Client: The site on this bacterial dihydroorotate dehydrogenase mixes greasy side chains, basic ones and an exposed strand edge. How does a binder cover the hydrocarbon while satisfying the polar groups?

Target: MLVYKVFIKSDFEFFLIEGETQGTVTDLRDGFIHLSTREQLYSTIKKYFNQYTQVVILAFKEIDLKSKLRWEASRNEELFPHYYDTLRCSQILYKVVLQTRKVKGSSV

Starting binder: MISEERVERVRKRALKFLKEYWKENFGEAEVELKPLGGSPEEKKEAAEELEKVLDTVDDPEKKGILVVVIAGQYSIEITTKAIENA

A model of the two together, with the target as the first chain:
Amino acid sequence: MLVYKVFIKSDFEFFLIEGETQGTVTDLRDGFIHLSTREQLYSTIKKYFNQYTQVVILAFKEIDLKSKLRWEASRNEELFPHYYDTLRCSQILYKVVLQTRKVKGSSV
Amino acid sequence: MISEERVERVRKRALKFLKEYWKENFGEAEVELKPLGGSPEEKKEAAEELEKVLDTVDDPEKKGILVVVIAGQYSIEITTKAIENA
């Protein structure tokens, strides 16, 4: 089973430069790294990433994270994967780069 | 069970959807794989999952996200970027 992290471009670039991350500003505030299942990605992107034109989606194996991965109820009693440790670039299984919003008013 | 020809047809269906809907409404979609590709068994499983999403998911925004994520899970490379060496 796979779990996913959604980043904006700048957060992903920082992750690559450091080789690891303890999470975004939001993750640090909440005390864990917010992850999603495959089926939760759409709602996550629509709710929290709708203002950006591009997202980076990174896949991780649940088995590589399992000792610190907790499935906790959040909105509407739905269980979300929360990761209580550091993500490492070596754990990335694959990457999706997805443009999610056209730039309005292209004049040329 | 599922043939390599059917795997390729499903991949082409997925790419067609992304080019006709996603590219026209949002922009580029690209699955970047690590160097090692999936086994023939994994690609057959992915084609079955992709076909199910293409057939059953009505919301085109949700469909597009699932298509690219499932393709990556099974090492199926998909990109909407054009090759422009003219």

Consultant: The 86-residue starting design, our first template, lays its third helix against the target's R38, Y42, Y94 and their neighbours, and pairs a strand with the target's backbone around K95 to Q99. Nothing here comes from an assay: every structure and every effect on binding is a model's prediction.

Client: What do E32P, D59N and I70L do to the binder?

Consultant: Predicted affinity is essentially unchanged, and the template stays. Proline, lacking an amide hydrogen and a charge, gives up the backbone hydrogen bond and salt bridge to target K95. N59 still hydrogen-bonds to target Y42, and L70 still meets target R38. New contacts with target L93 and V97 may offset the losses.

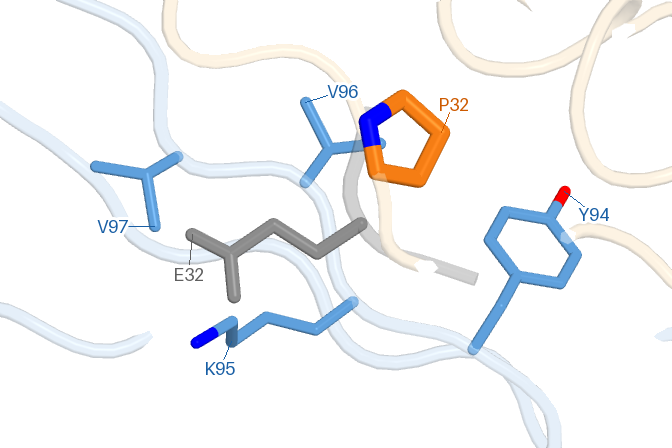
E32P beside target Y94 to V97, with the old side chain gray, the new one orange and target residues blue. Dashes in these pictures mark polar contacts in a single prediction; the text follows the consensus of the predictions, so the two can differ.

Client: What about E49W and V68F?

Consultant: A large predicted loss, with no reliable bound arrangement. In the template, E49 forms a salt bridge with target R38 and V68 rests on target V96. Losing the charge or crowding the helix face could be responsible.

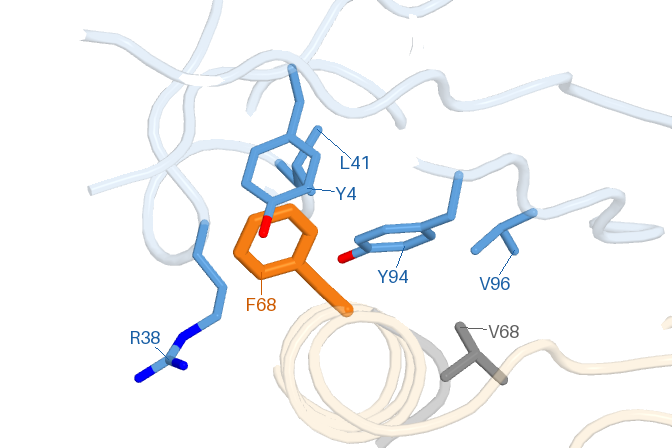
V68F overlaid on the template's pose, near target Y4, R38, L41, Y94 and V96.

Client: And N25M with Q73D?

Consultant: That design is far inferior by the score, and its placement is uncertain. N25 only grazes target K102, but Q73 lies against target L2 and Y94 and hydrogen-bonds to R38. A shorter, charged aspartate may suit that partly greasy spot poorly.

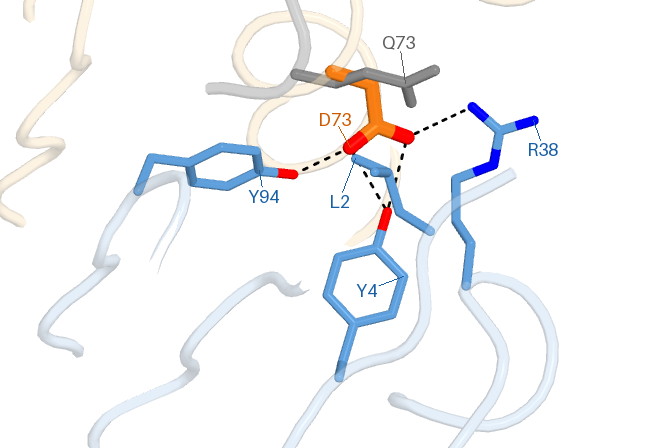
Q73D with target L2, Y4, R38 and Y94.

Client: How do E30F, I65G and G72M fare?

Consultant: Predicted affinity decreases sharply, and no dependable complex emerges. Glycine removes the side chain covering target Y42 and I45 and tends to weaken helices. Bulk also arrives beside target Y94 and where the binder's strand pairs with target V97, so the cause is unresolved.

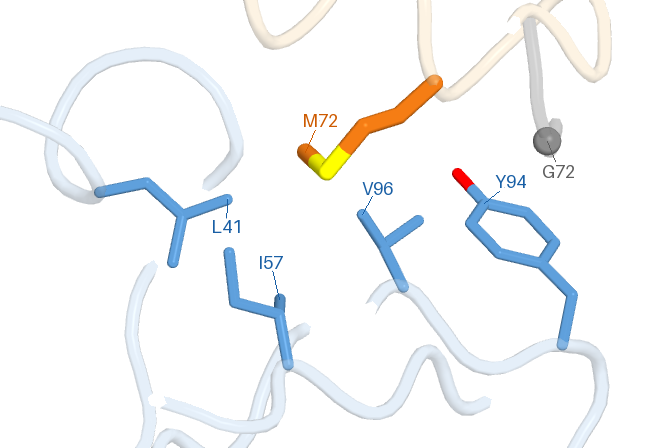
G72M with target L41, I57, Y94 and V96.

Client: Take K23L, F26Q, E32R and E49Q.

Consultant: They bring a predicted loss. L23 no longer brushes target K102, and Q26 trades the ring's contact with target T100 for a glancing one with R101. R32 loses its bonds to target K95, now a like charge, while Q49 holds target R38 by a hydrogen bond instead of a salt bridge. These weaker contacts plausibly add up.

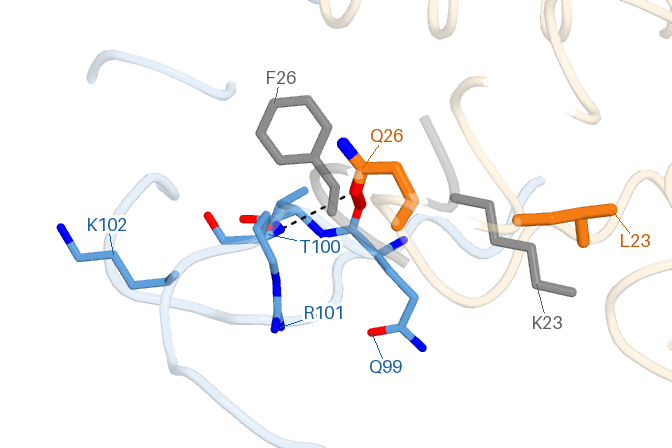
F26Q and K23L beside target Q99 to K102.

Client: What happens with W22Y, E30I, I70E and Q73M?

Consultant: The design is much inferior by the score, without a trustworthy pose. The changes disturb W22's contact with target L98 and the strand facing target V97. Around target R38, an acid replaces I70's hydrocarbon, and methionine cannot reproduce Q73's hydrogen bond. Any of these might contribute.

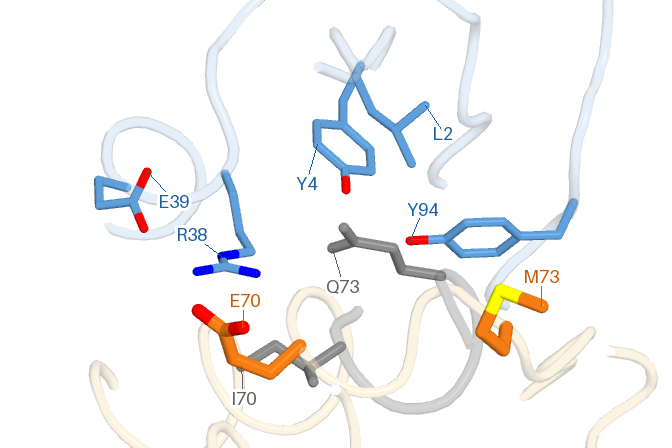
Q73M and I70E overlaid on the template's pose, near target L2, Y4, R38, E39 and Y94.

Client: And F26L, K62E and G64Y?

Consultant: Predicted affinity increases greatly, and this becomes the template. Glycine had no steady contact, whereas Y64 covers target L98 and hydrogen-bonds to the backbone of Q99, taking over both roles from the binder's W22. L26 spreads from target T100 to Q99 and R101 as well. E62 stays against target Y42, and its charge may suit this basic region. The tyrosine is an appealing explanation, but the changes come together.

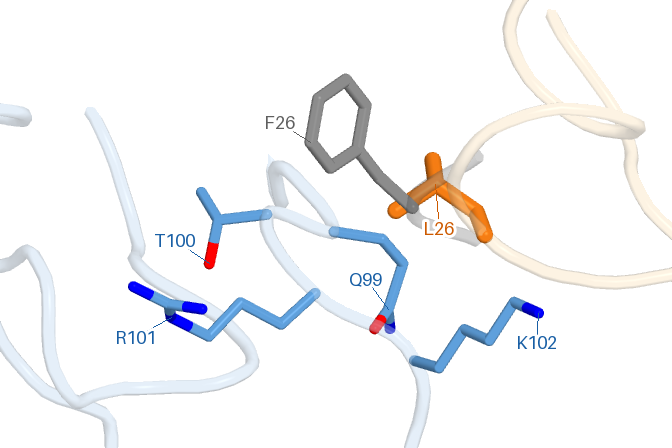
F26L beside target Q99 to K102.

Client: From there, what do G27E and I70Q give?

Consultant: A steep predicted loss, and the model cannot settle the binder in place. Loop residue G27, close to target K102, may need glycine's flexibility. Glutamine also makes the surface against target R38 more polar, although arginine's stem can favor hydrocarbon neighbours.

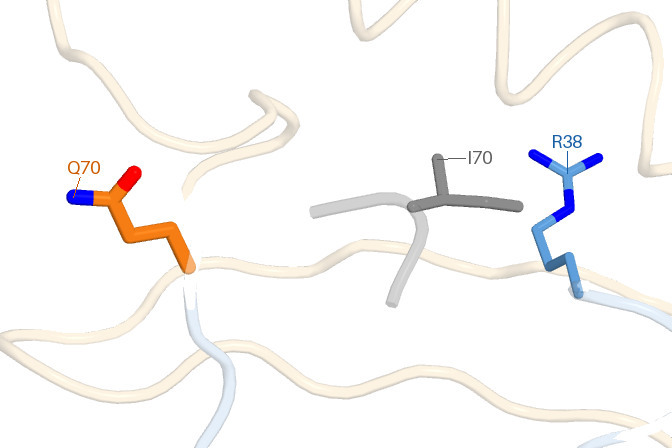
I70Q overlaid on the template's pose, beside target R38.

Client: How about G27S, D59E and I70Y?

Consultant: Predicted affinity decreases heavily, leaving no credible pose. The loop glycine is replaced again, the acid bonded to target Y42 is lengthened, and a large ring goes beside target R38. Loop strain or poor fit could explain it.

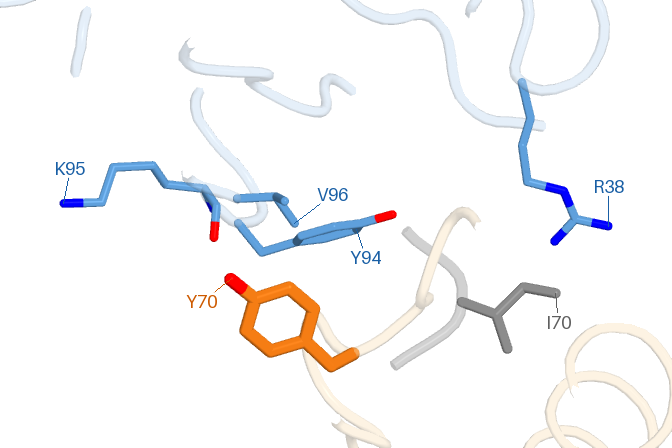
I70Y overlaid on the template's pose, near target R38, Y94, K95 and V96.

Client: Consider L26R, Y64N, I65F and G72F.

Consultant: By the score they are far inferior, and the binding geometry is unresolved. Asparagine removes the ring covering target L98, and arginine brings positive charge near target R101. The phenylalanines add bulk facing target Y42 and Y94, which might crowd the helix.

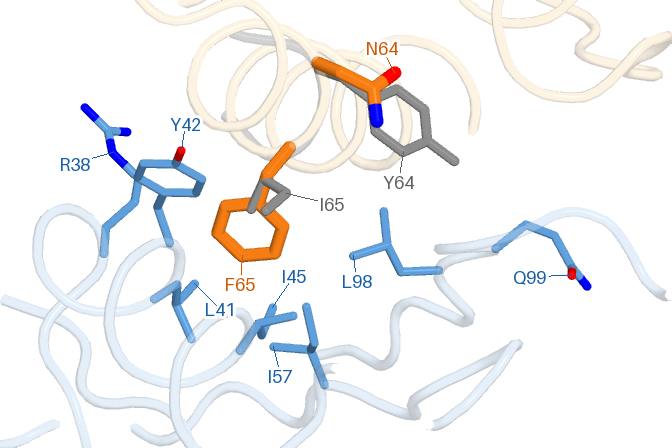
I65F and Y64N overlaid on the template's pose, near target residues including Y42, I45, L98 and Q99.

Client: What of E61Q, I65F and G72R?

Consultant: Predicted affinity decreases, even though F65 keeps isoleucine's partners and adds target T100, and R72 settles against target Y94 and V96, bonding to the backbone of K95. Q61 remains on target Y42 but forfeits the salt bridge to K46, and the binder's V69 loses its hydrogen bond to target Y94. Those losses may outweigh the added surface.

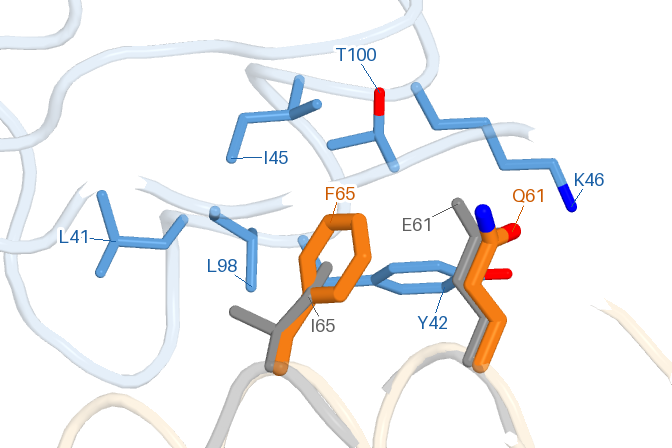
I65F and E61Q with target L41, Y42, I45, K46, L98 and T100.

Client: And L66E, V69M and Q73I?

Consultant: The predicted loss is large. E66 gains a salt bridge to target R38 but sits near the like-charged E39. M69 reaches further, to target I57 and V96, while I73 loses target L2 and the hydrogen bond to R38. Repulsion and these lost contacts may cost more than the deeper reach returns.

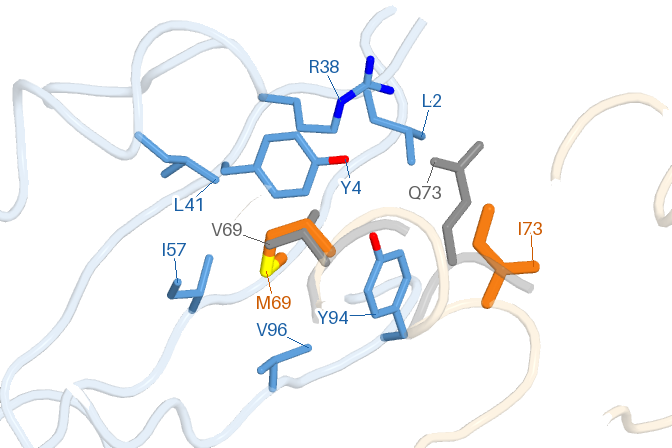
V69M and Q73I with target L2, Y4, R38, L41, I57, Y94 and V96.

Client: Where do L26R, E62R and Q73E lead?

Consultant: To a major predicted loss, with the binder shifting position. R26 leaves target Q99 to R101 and merely skims K102 and V103. R62 still meets target Y42, and E73 loses the hydrogen bond to target R38 despite its opposite charge. Added arginines may be unwelcome on an already basic surface.

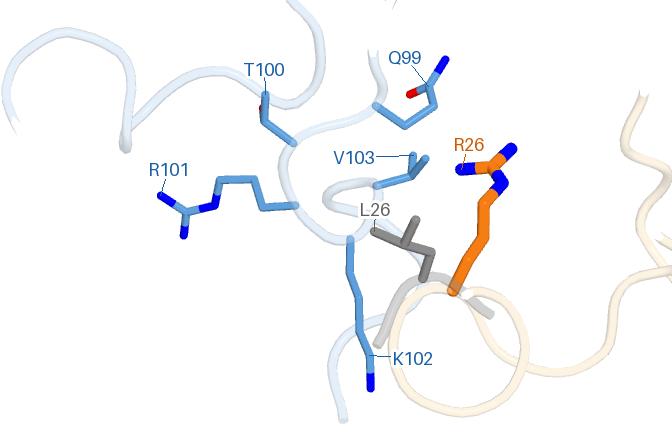
L26R beside target Q99 to V103.

Client: What do V31I and K43L do?

Consultant: They give a predicted gain and become part of the template. Neither position, in the binder's strand and second helix, steadily contacts the target before or after. The binder's V68 regains contact with target V96, so subtle repacking is possible, but the contacts offer no direct explanation.

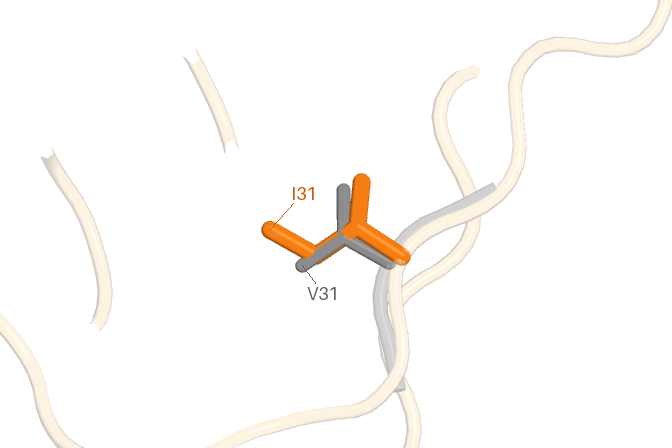
V31I, with no target residue close enough to draw.

Client: And A14V, E20N, L36R and K44L?

Consultant: This design is superior by the score and takes over as the template. Old and new side chains alike have no lasting target contact, in the first helix, a loop and the second helix. An effect on the binder's own fold is conceivable, though the interface does not account for the result.

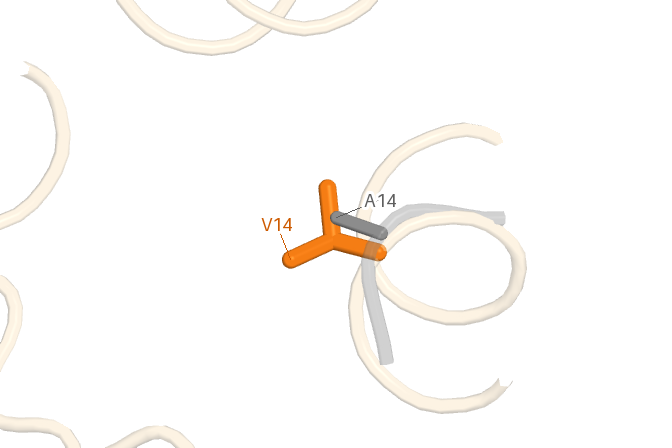
A14V, with no target residue near enough to show.

Client: How do Y64R, V69K and Q73E turn out?

Consultant: Predicted affinity decreases drastically, and no convincing complex forms. V69 normally nestles among target Y4, R38 and L41, where lysine would probably bury a charge beside another positive one. The ring on target L98 also goes, and an acid arrives beside target L2 and Y94.

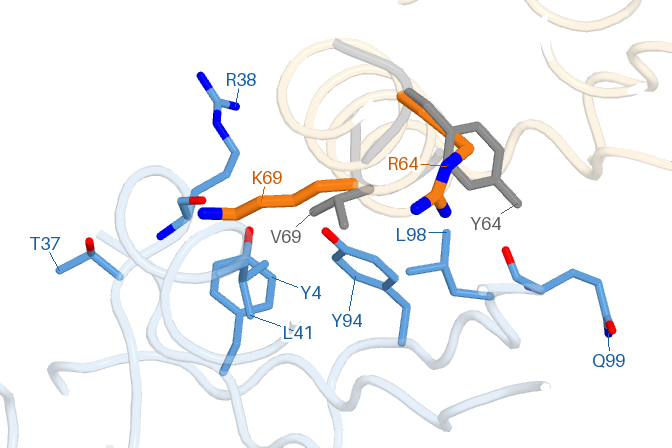
V69K and Y64R overlaid on the template's pose, near target residues including Y4, R38, L41 and L98.

Client: What about Y64M with I65L?

Consultant: The pair is inferior by the score. M64 hardly reaches target L98 and loses the hydrogen bond to Q99's backbone. L65 keeps isoleucine's partners and adds target L41, but the binder's W22, L26 and L66 all lose contacts. Hydrophobicity alone seems insufficient to replace tyrosine's ring and hydroxyl.

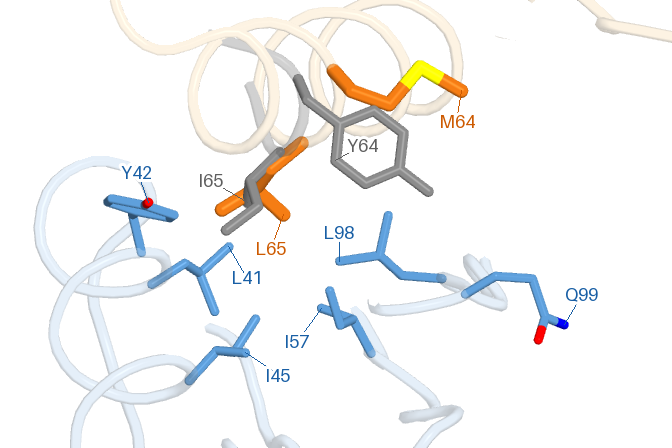
I65L and Y64M with target L41, Y42, I45, I57, L98 and Q99.

Client: And D59N, E61Q, E62N and Y64H?

Consultant: A severe predicted loss, with the binder's position in doubt. The acids around target Y42 are neutralized, and histidine is probably too short to bridge target L98 and Q99 as tyrosine does. D59N appeared earlier in a design that held level, so suspicion leans toward the other changes or their combination.

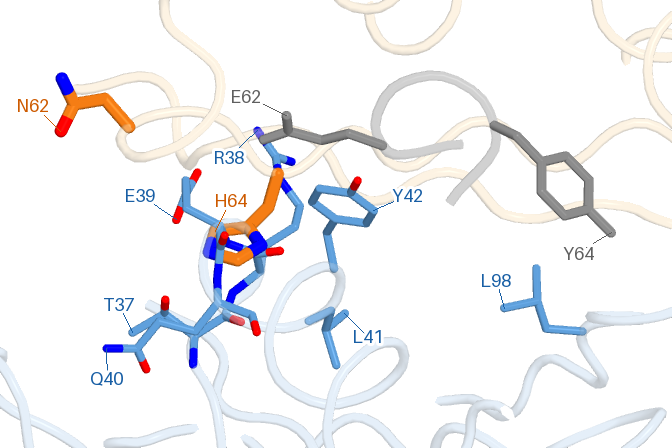
Y64H and E62N overlaid on the template's pose, near target T37 to Y42 and L98.

Client: What do I65V and V69R give?

Consultant: Predicted affinity decreases steeply, again without a reliable pose. Valine offers less hydrocarbon to target Y42, I45 and L98. Arginine, like lysine before it, puts a long, positive side chain into the recess beside target R38, a likely mismatch.

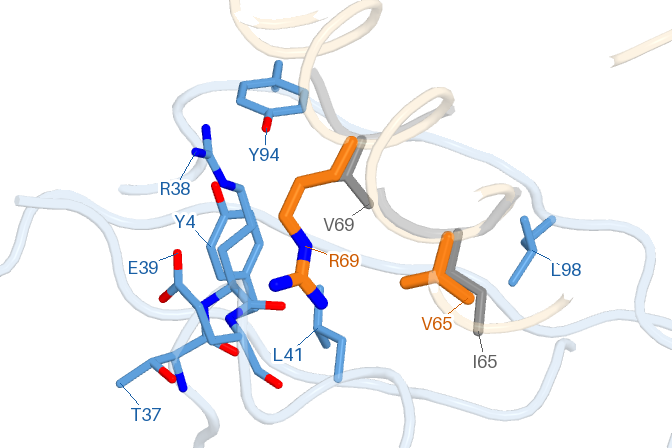
V69R and I65V overlaid on the template's pose, near target residues including Y4, R38, L41 and Y94.

Client: Which design comes out best overall?

Consultant: The current template, which carries F26L, K62E and G64Y, then V31I and K43L, then A14V, E20N, L36R and K44L. It is far superior to the start by the score, and its predicted interface is confident.

Final binder: MISEERVERVRKRVLKFLKNYWKENLGEAEIELKPRGGSPEELLEAAEELEKVLDTVDDPEEKYILVVVIAGQYSIEITTKAIENA

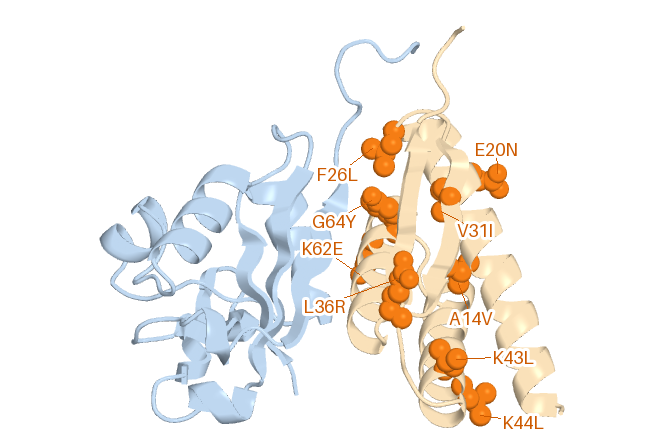
The final complex, with the target pale blue, the binder pale orange and side chains that differ from the start as orange spheres.

Client: So what does this target want from a binder?

Consultant: The predictions favor a helix with closely fitted hydrophobic side chains: I65 against target Y42, I45 and L98, V68 against target V96 and L98, and V69 among target Y4, R38 and L41. They favor aliphatic residues at binder positions 66 and 70 along target R38, and neutral Q73 by target L2 and Y94. Tyrosine at binder position 64 combines cover for target L98 with a hydrogen bond to Q99's backbone, while the binder's L26 lines the adjoining loop. Acids belong at the rim, with E49 pairing with target R38 and D59, E61 and E62 around target Y42.

The predictions disfavor charge at binder positions 69 and 73, polar side chains at 26, replacing the glycines at 27 and 72, and adding bulk merely to touch more of the target. Because every design combines changes, each of these preferences is an inference.